Nanobody design against Regulator of ribonuclease activity B domain-containing protein

Target sequence: MQRNPDLYPNDDNGDTLWHIAQQGVDLSKPREIAFSVVFPTKESALEFSVTLLRFEQKVRCCHYAENTAFPMDVTVYPTMVPSYKAISAFEEELATEAKPLGGLNDGWEFSVDTKDA

Starting nanobody, numbered sequentially like the target: EVQLVESGGGLVQPGGSLRLSCAASGVTSDIYIMGWFRQAPGKGREFVATHSSGESGSRTNYADSVKGRFTISRDNAGNSVYLQMNSLRAEDTAVYYCLFLTDSGYGDNGGYEYWGQGTQVTVSS

Computed backbone of the complex, before any changes:
Amino acid sequence: MQRNPDLYPNDDNGDTLWHIAQQGVDLSKPREIAFSVVFPTKESALEFSVTLLRFEQKVRCCHYAENTAFPMDVTVYPTMVPSYKAISAFEEELATEAKPLGGLNDGWEFSVDTKDA
Amino acid sequence: EVQLVESGGGLVQPGGSLRLSCAASGVTSDIYIMGWFRQAPGKGREFVATHSSGESGSRTNYADSVKGRFTISRDNAGNSVYLQMNSLRAEDTAVYYCLFLTDSGYGDNGGYEYWGQGTQVTVSS
Repeated sequence: MQRNPDLYPNDDNGDTLWHIAQQGVDLSKPREIAFSVVFPTKESALEFSVTLLRFEQKVRCCHYAENTAFPMDVTVYPTMVPSYKAISAFEEELATEAKPLGGLNDGWEFSVDTKDA
Repeated sequence: EVQLVESGGGLVQPGGSLRLSCAASGVTSDIYIMGWFRQAPGKGREFVATHSSGESGSRTNYADSVKGRFTISRDNAGNSVYLQMNSLRAEDTAVYYCLFLTDSGYGDNGGYEYWGQGTQVTVSS
């Protein structure tokens, strides 16, 4: 399987998607993807959460006391085909809304079924 | 088991008022956000108002279409949220849903947002 740099650019998202594709995962299927954004205060995390809820997103909010700099984790679960473009575009949208609130993107993941080929 | 019980919907003439209530039972974790959304026939669900409970105080947010007419409030003792709706208009006609967002805890990939079943508000002359 040859790495197409248009589908798998040379950055963290492209590397991650390329690794998943090499495991035989069908990346053409829509999937629920968990995107995490972390915040330094509860007030900022909750304001971000209200924004996500206004866009009809599935949202999870958790206090994580071990991280004293960014103890609040807001996770959002959009469904999309996990292409580089779709994932990176959603991360850009999250970053735009999070930056004024002091929030930082903290990655993404989705579950795979071993029979998904 | 978390259950949300909504009340206060009904039929009212334009310019009238209604007060919606939503009470939660079975909640065992902090409630971060209480709110109201609405859905008119053939449309998507629309944000109306939220009340957020932060470390240093509370914050309310309103859709532009309801600012100055609707007021959200919370009963700290009862885990209840209210929506006072004044100066009602035909375009406020919708099913109104209450929302609670609680602390989710670690390791769970499901939502800890809870929705009521909805209460109908109809504004008609």

All structures and outcomes here are predictions, untested by experiment.

1. Problem: Binder G57 in CDR2 has no stable contact with the target. What does G57T do? Solution: The modelled interface improves, and G57T enters the incumbent. Threonine grazes target E43, while binder E55 leaves target K42. So light a contact explains little, though replacing glycine may steady the loop.

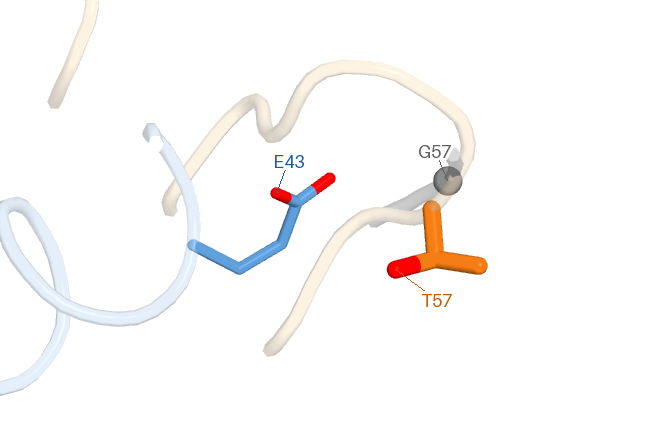
G57T beside target E43, with the old side chain gray, the new one orange and target residues blue. These views use one predicted model apiece and draw its polar contacts as dashes; a bond that most other predictions lack is treated as absent in the text.

2. Problem: In CDR2, binder T50 brushes target V50, and binder T57 brushes target E43. How does T50V/T57G fare? Solution: The modelled interface deteriorates, so the incumbent stays. The new valine rests against target V50, but binder I33 and S52 lose target L46. Undoing the previous gain may be responsible, and the valine's own effect is not isolated.

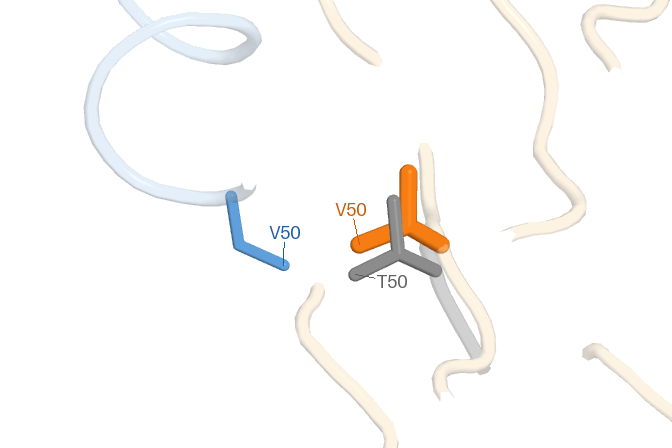
Binder T50V beside target V50.

3. Problem: In CDR3, binder D103 hydrogen-bonds to the backbone of target H63, while binder S104 touches target R60 and bonds to the C61 backbone. What follows from D103L/S104I? Solution: The modelled interface deteriorates sharply, and both edits are dropped. Leucine meets target K42, C61, C62, H63 and M72, and isoleucine keeps backbone pairing, but binder Y32 loses target K42, L46 and C61. Added packing may not repay the lost side-chain hydrogen bonds and CDR1 contacts.

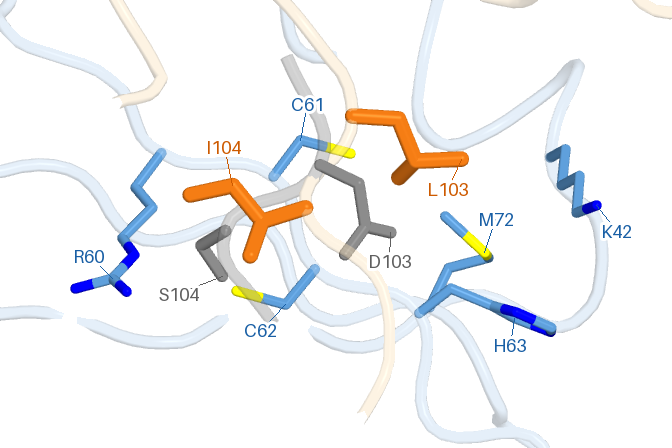
D103L/S104I with target K42, R60 to H63 and M72.

4. Problem: Binder S52 in CDR2 lies against target L46, and binder Y112 in CDR3 against target R60. What comes of S52M/Y112S? Solution: The pair improves the modelled interface and is carried forward. The pose shifts, with methionine reaching target E43 and E47, and serine touching target R60 and hydrogen-bonding to the C61 backbone. In CDR1, I31 gains target K42 and E43 as binder Y32 loses contacts. A smaller residue at 112 may let CDR3 approach the target strand, though either edit could drive the gain.

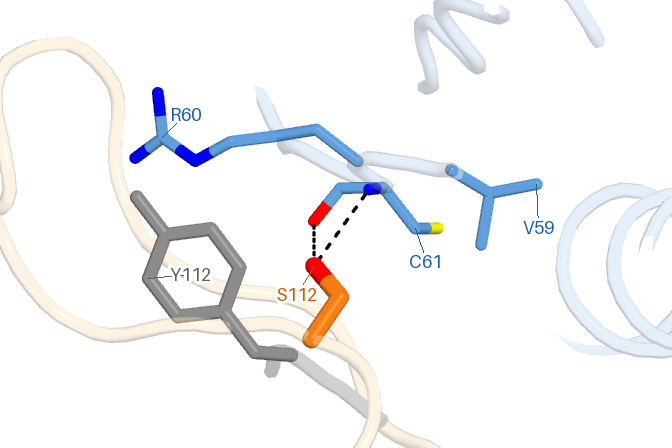
Y112S near target V59, R60 and C61, with the old binder laid onto the new pose.

5. Problem: Binder I33 in CDR1 contacts target L46 and V50, while binder T102 in CDR3 skims target L46 and C61. How does I33V/T102S compare? Solution: The modelled interface holds about level, and the incumbent remains. Valine keeps only target V50, and serine stays marginal. Binder M52 and L101 pick up target L46, perhaps compensating.

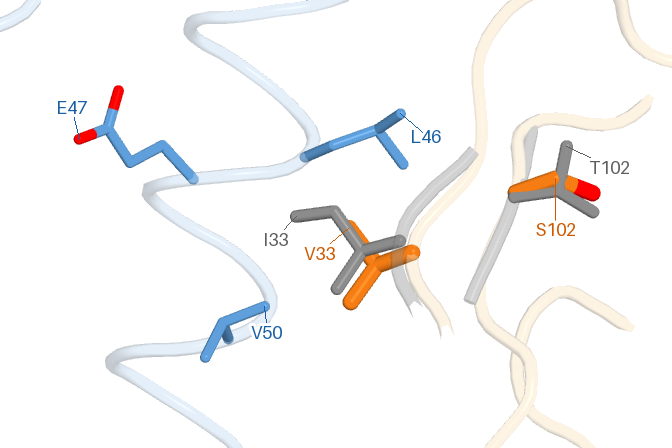
I33V/T102S with target L46, E47 and V50.

6. Problem: Binder I31 in CDR1 leans on target K42 and E43. What does I31T do? Solution: Little changes in the modelled interface, and the edit is not kept. Threonine touches the same residues, suggesting that this charged patch accepts either branched side chain.

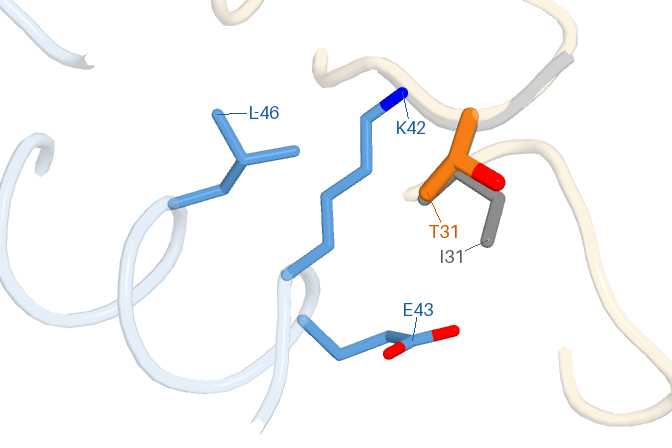
I31T near target K42, E43 and L46.

7. Problem: Binder S112 sits against target R60 and C61, hydrogen-bonding to the latter's backbone. What happens with S112N? Solution: The modelled interface deteriorates, and serine stays. Asparagine retains the packing without the bond, and binder E113 loses its own bond to the backbone of target V59. The longer amide probably fits less well against this strand.

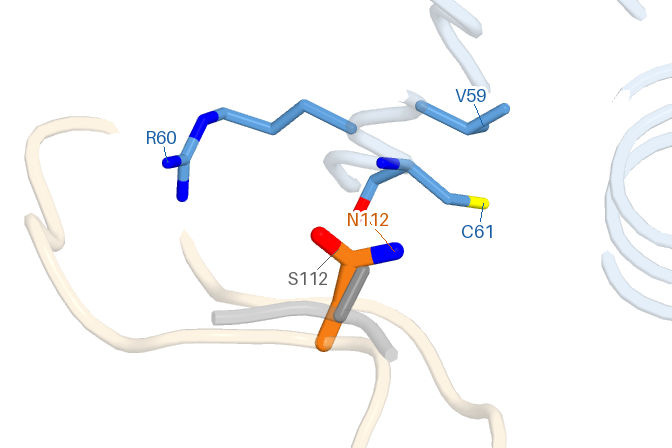
S112N beside target V59, R60 and C61.

8. Problem: Binder G110 in CDR3 makes only glancing contact with target R60. How does G110L fare? Solution: This step leaves the modelled interface much as it was, and the incumbent stands. Leucine also just skims target R60, so its bulk apparently finds nothing to fill.

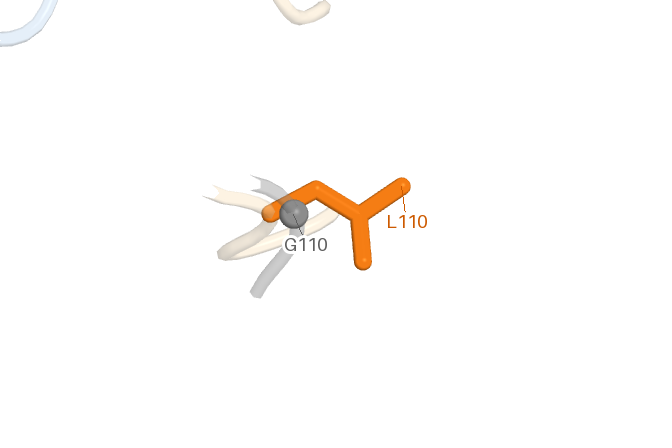
G110L, with no target residue close enough to draw.

9. Problem: Binder G110 brushes target R60, and binder E113, also in CDR3, bonds to the backbone of target V59. What results from G110A/E113D? Solution: Together they make the modelled interface deteriorate, and neither is kept. Alanine remains peripheral, aspartate loses the bond, and binder L101 parts from target V50 and L53. The likelier cause is the shorter acid, which surrenders a contact without replacing it.

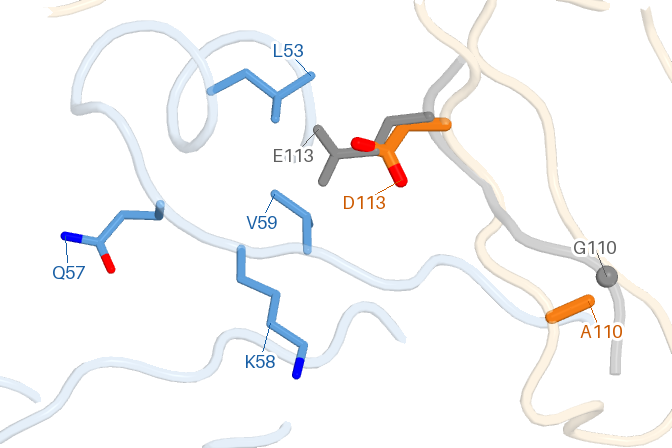
G110A/E113D with target L53, Q57, K58 and V59.

10. Problem: Binder S112 still touches target R60 and bonds to the C61 backbone. What does S112D bring? Solution: It brings a deterioration of the modelled interface and is discarded. Aspartate touches only target R60, and binder E113 again loses its bond to target V59. An opposite charge near arginine seems a poor substitute for serine's fit.

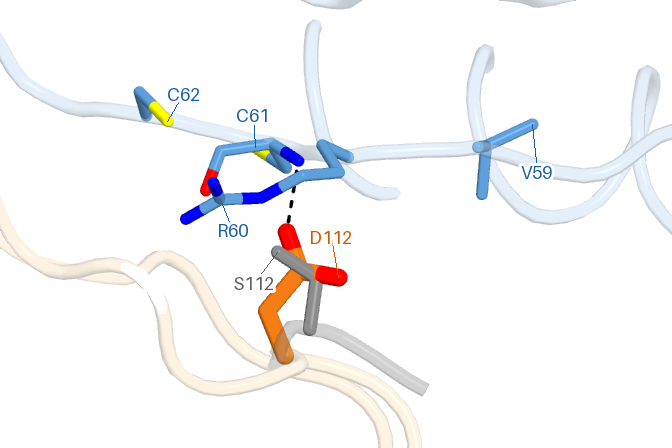
S112D alongside target V59 to C62.

11. Problem: In CDR2, binder T50 now rests on target V50, and binder R59 forms a salt bridge with target E47. What is the effect of T50N/R59W? Solution: The modelled interface deteriorates greatly, leaving the incumbent in place. Tryptophan touches target E47 without pairing charges, asparagine scarcely reaches target V50, and binder framework residue F47 loses that valine. Both the missing salt bridge and the looser packing could contribute.

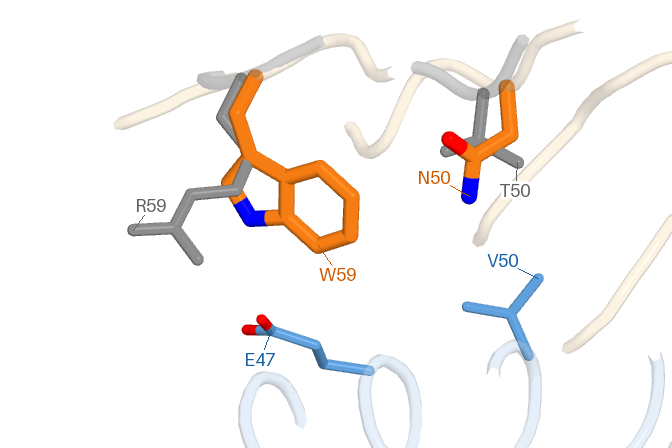
T50N/R59W with target E47 and V50.

12. Problem: Binder S104 now hydrogen-bonds to target R60 and pairs with the C61 and H63 backbone, while binder S112 bonds to target C61. How does S104R/S112H turn out? Solution: The modelled interface deteriorates, so both serines remain. Histidine bonds to the backbone of target V59 and C61, but arginine puts positive charge beside target R60, which loses its bond to binder D108. Repulsion is a plausible cause, as is crowding at 112.

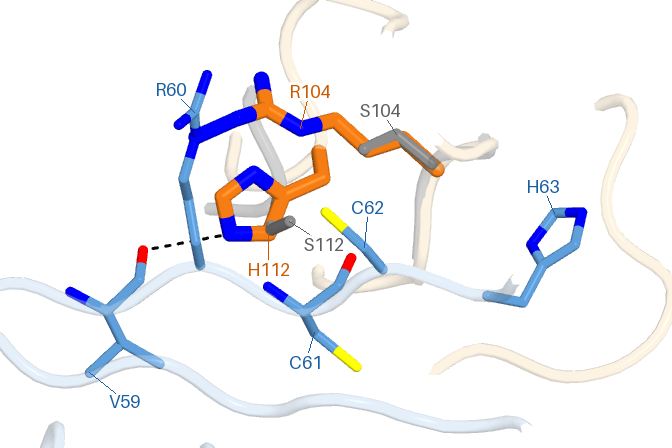
S104R/S112H along target V59 to H63.

13. Problem: The side chains of binder S104 and E113 hydrogen-bond to target R60 and the V59 backbone, respectively. What does S104V/E113V do? Solution: Here the modelled interface improves, and both edits join the incumbent. Binder V104 keeps the backbone pairing and meets target C62, while binder V113 nestles against target L53 and V59. Valine's preference for strands and nonpolar neighbours may outweigh the lost bonds, though the credit cannot be divided.

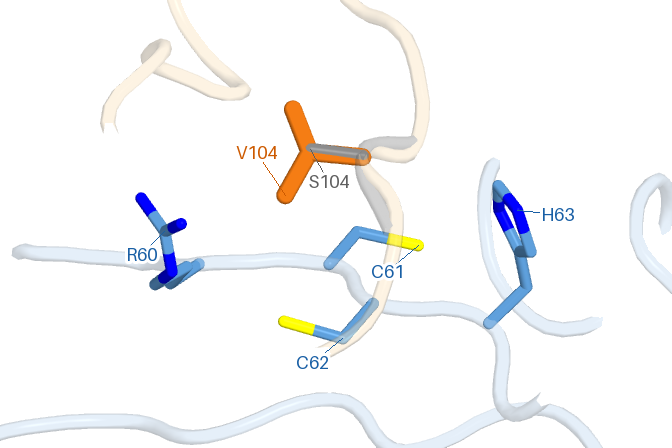
S104V beside target R60 to H63.

14. Problem: Binder V104 touches target C62 and pairs with the C61 and H63 backbone. What follows from V104I? Solution: The modelled interface is essentially unchanged, and valine stays. Isoleucine preserves these contacts and adds target R60, so either branched residue seems to fit. This hints that D103L was the trouble in step 3, although the pose has since shifted.

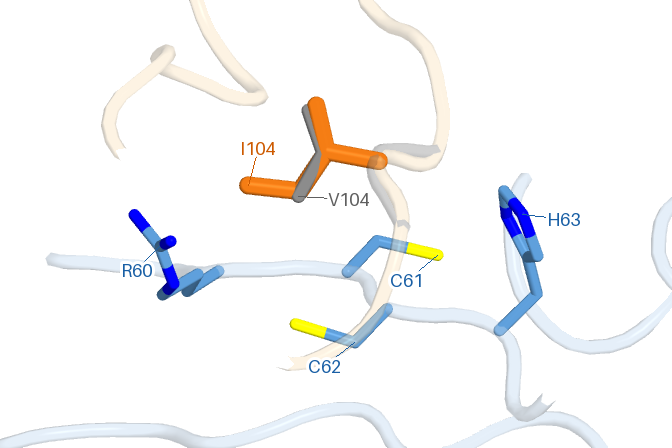
V104I beside target R60 to H63.

15. Problem: In CDR3, binder L101 lies on target L46, S49 and V50. Binder D103 forms a salt bridge with target K42, bonds to H63 and touches C61 and M72. How does L101F/D103K fare? Solution: The modelled interface deteriorates severely, and the pair is rejected. No reliable pose emerges, so there are no new contacts to explain it. Phenylalanine might crowd the helix, and lysine might repel target K42.

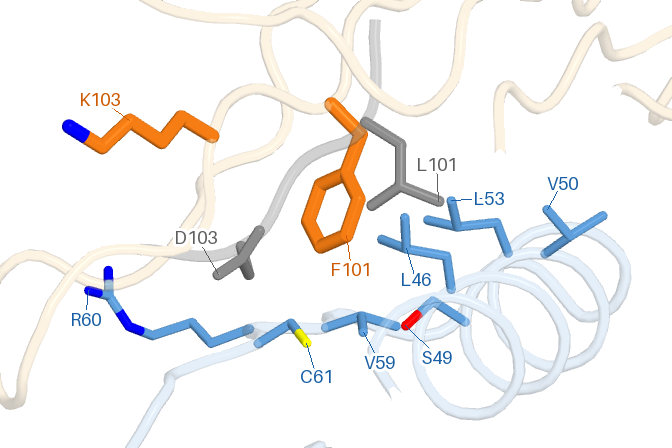
L101F/D103K with target L46, S49, V50, L53 and V59 to C61.

16. Problem: Binder V104 rests on target C62, and binder S112 touches target R60 and bonds to C61. What happens with V104L/S112Y? Solution: A large deterioration of the modelled interface follows, and the incumbent stands. Leucine keeps the backbone pairing but loses target C62, while tyrosine touches target V59 and R60 without the C61 bond. Binder D108 and G110 also lose their backbone bonds to target R60, suggesting that the added bulk displaces the loop.

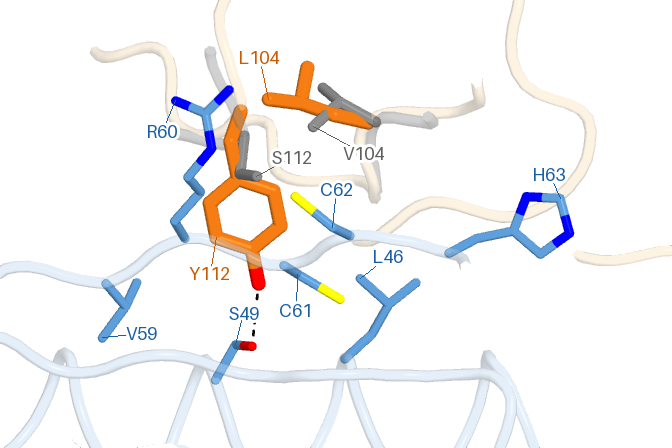
V104L/S112Y with target L46, S49 and V59 to H63.

The best design is the incumbent from step 13, carrying S52M/G57T/S104V/Y112S/E113V. Its modelled interface is confidently predicted and greatly improved over the start.

Final sequence: EVQLVESGGGLVQPGGSLRLSCAASGVTSDIYIMGWFRQAPGKGREFVATHMSGESTSRTNYADSVKGRFTISRDNAGNSVYLQMNSLRAEDTAVYYCLFLTDVGYGDNGGSVYWGQGTQVTVSS

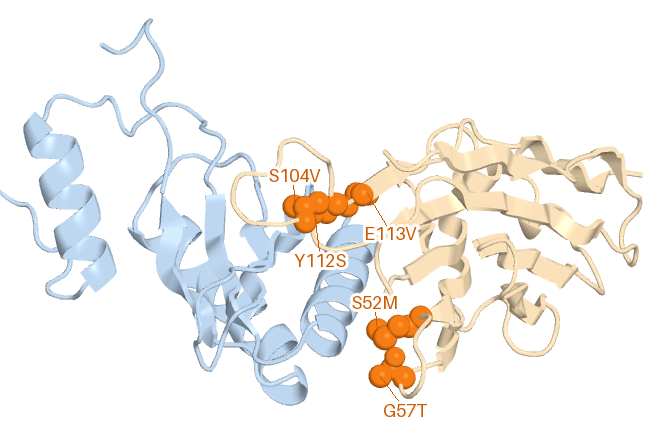
The final complex, with the target pale blue, the binder pale orange and side chains that differ from the start as orange spheres.

The predictions favor a binder that engages both a strand and a helix of this target. Along the strand, binder 104 and Y106 supply backbone pairing with target C61 and H63. Valine or isoleucine suits binder 104, and a small serine that bonds to the target backbone suits 112. Binder D103 appears best left acidic, facing target K42.

On the helix, the models favor covering target L46, V50 and L53 with largely nonpolar side chains: binder I33, F37, F47, T50, L99, L101 and V113. At its charged end, binder M52 and T57 lie against target E43, while binder R59 and D30 form salt bridges with target E47 and K42, respectively.

The predictions disfavor asparagine or aspartate at binder 112. With less certainty, because the edits come in pairs, they also disfavor rings at 101 or 112, arginine or leucine at 104, aspartate at 113, and removing the charge partners at 59 and 103.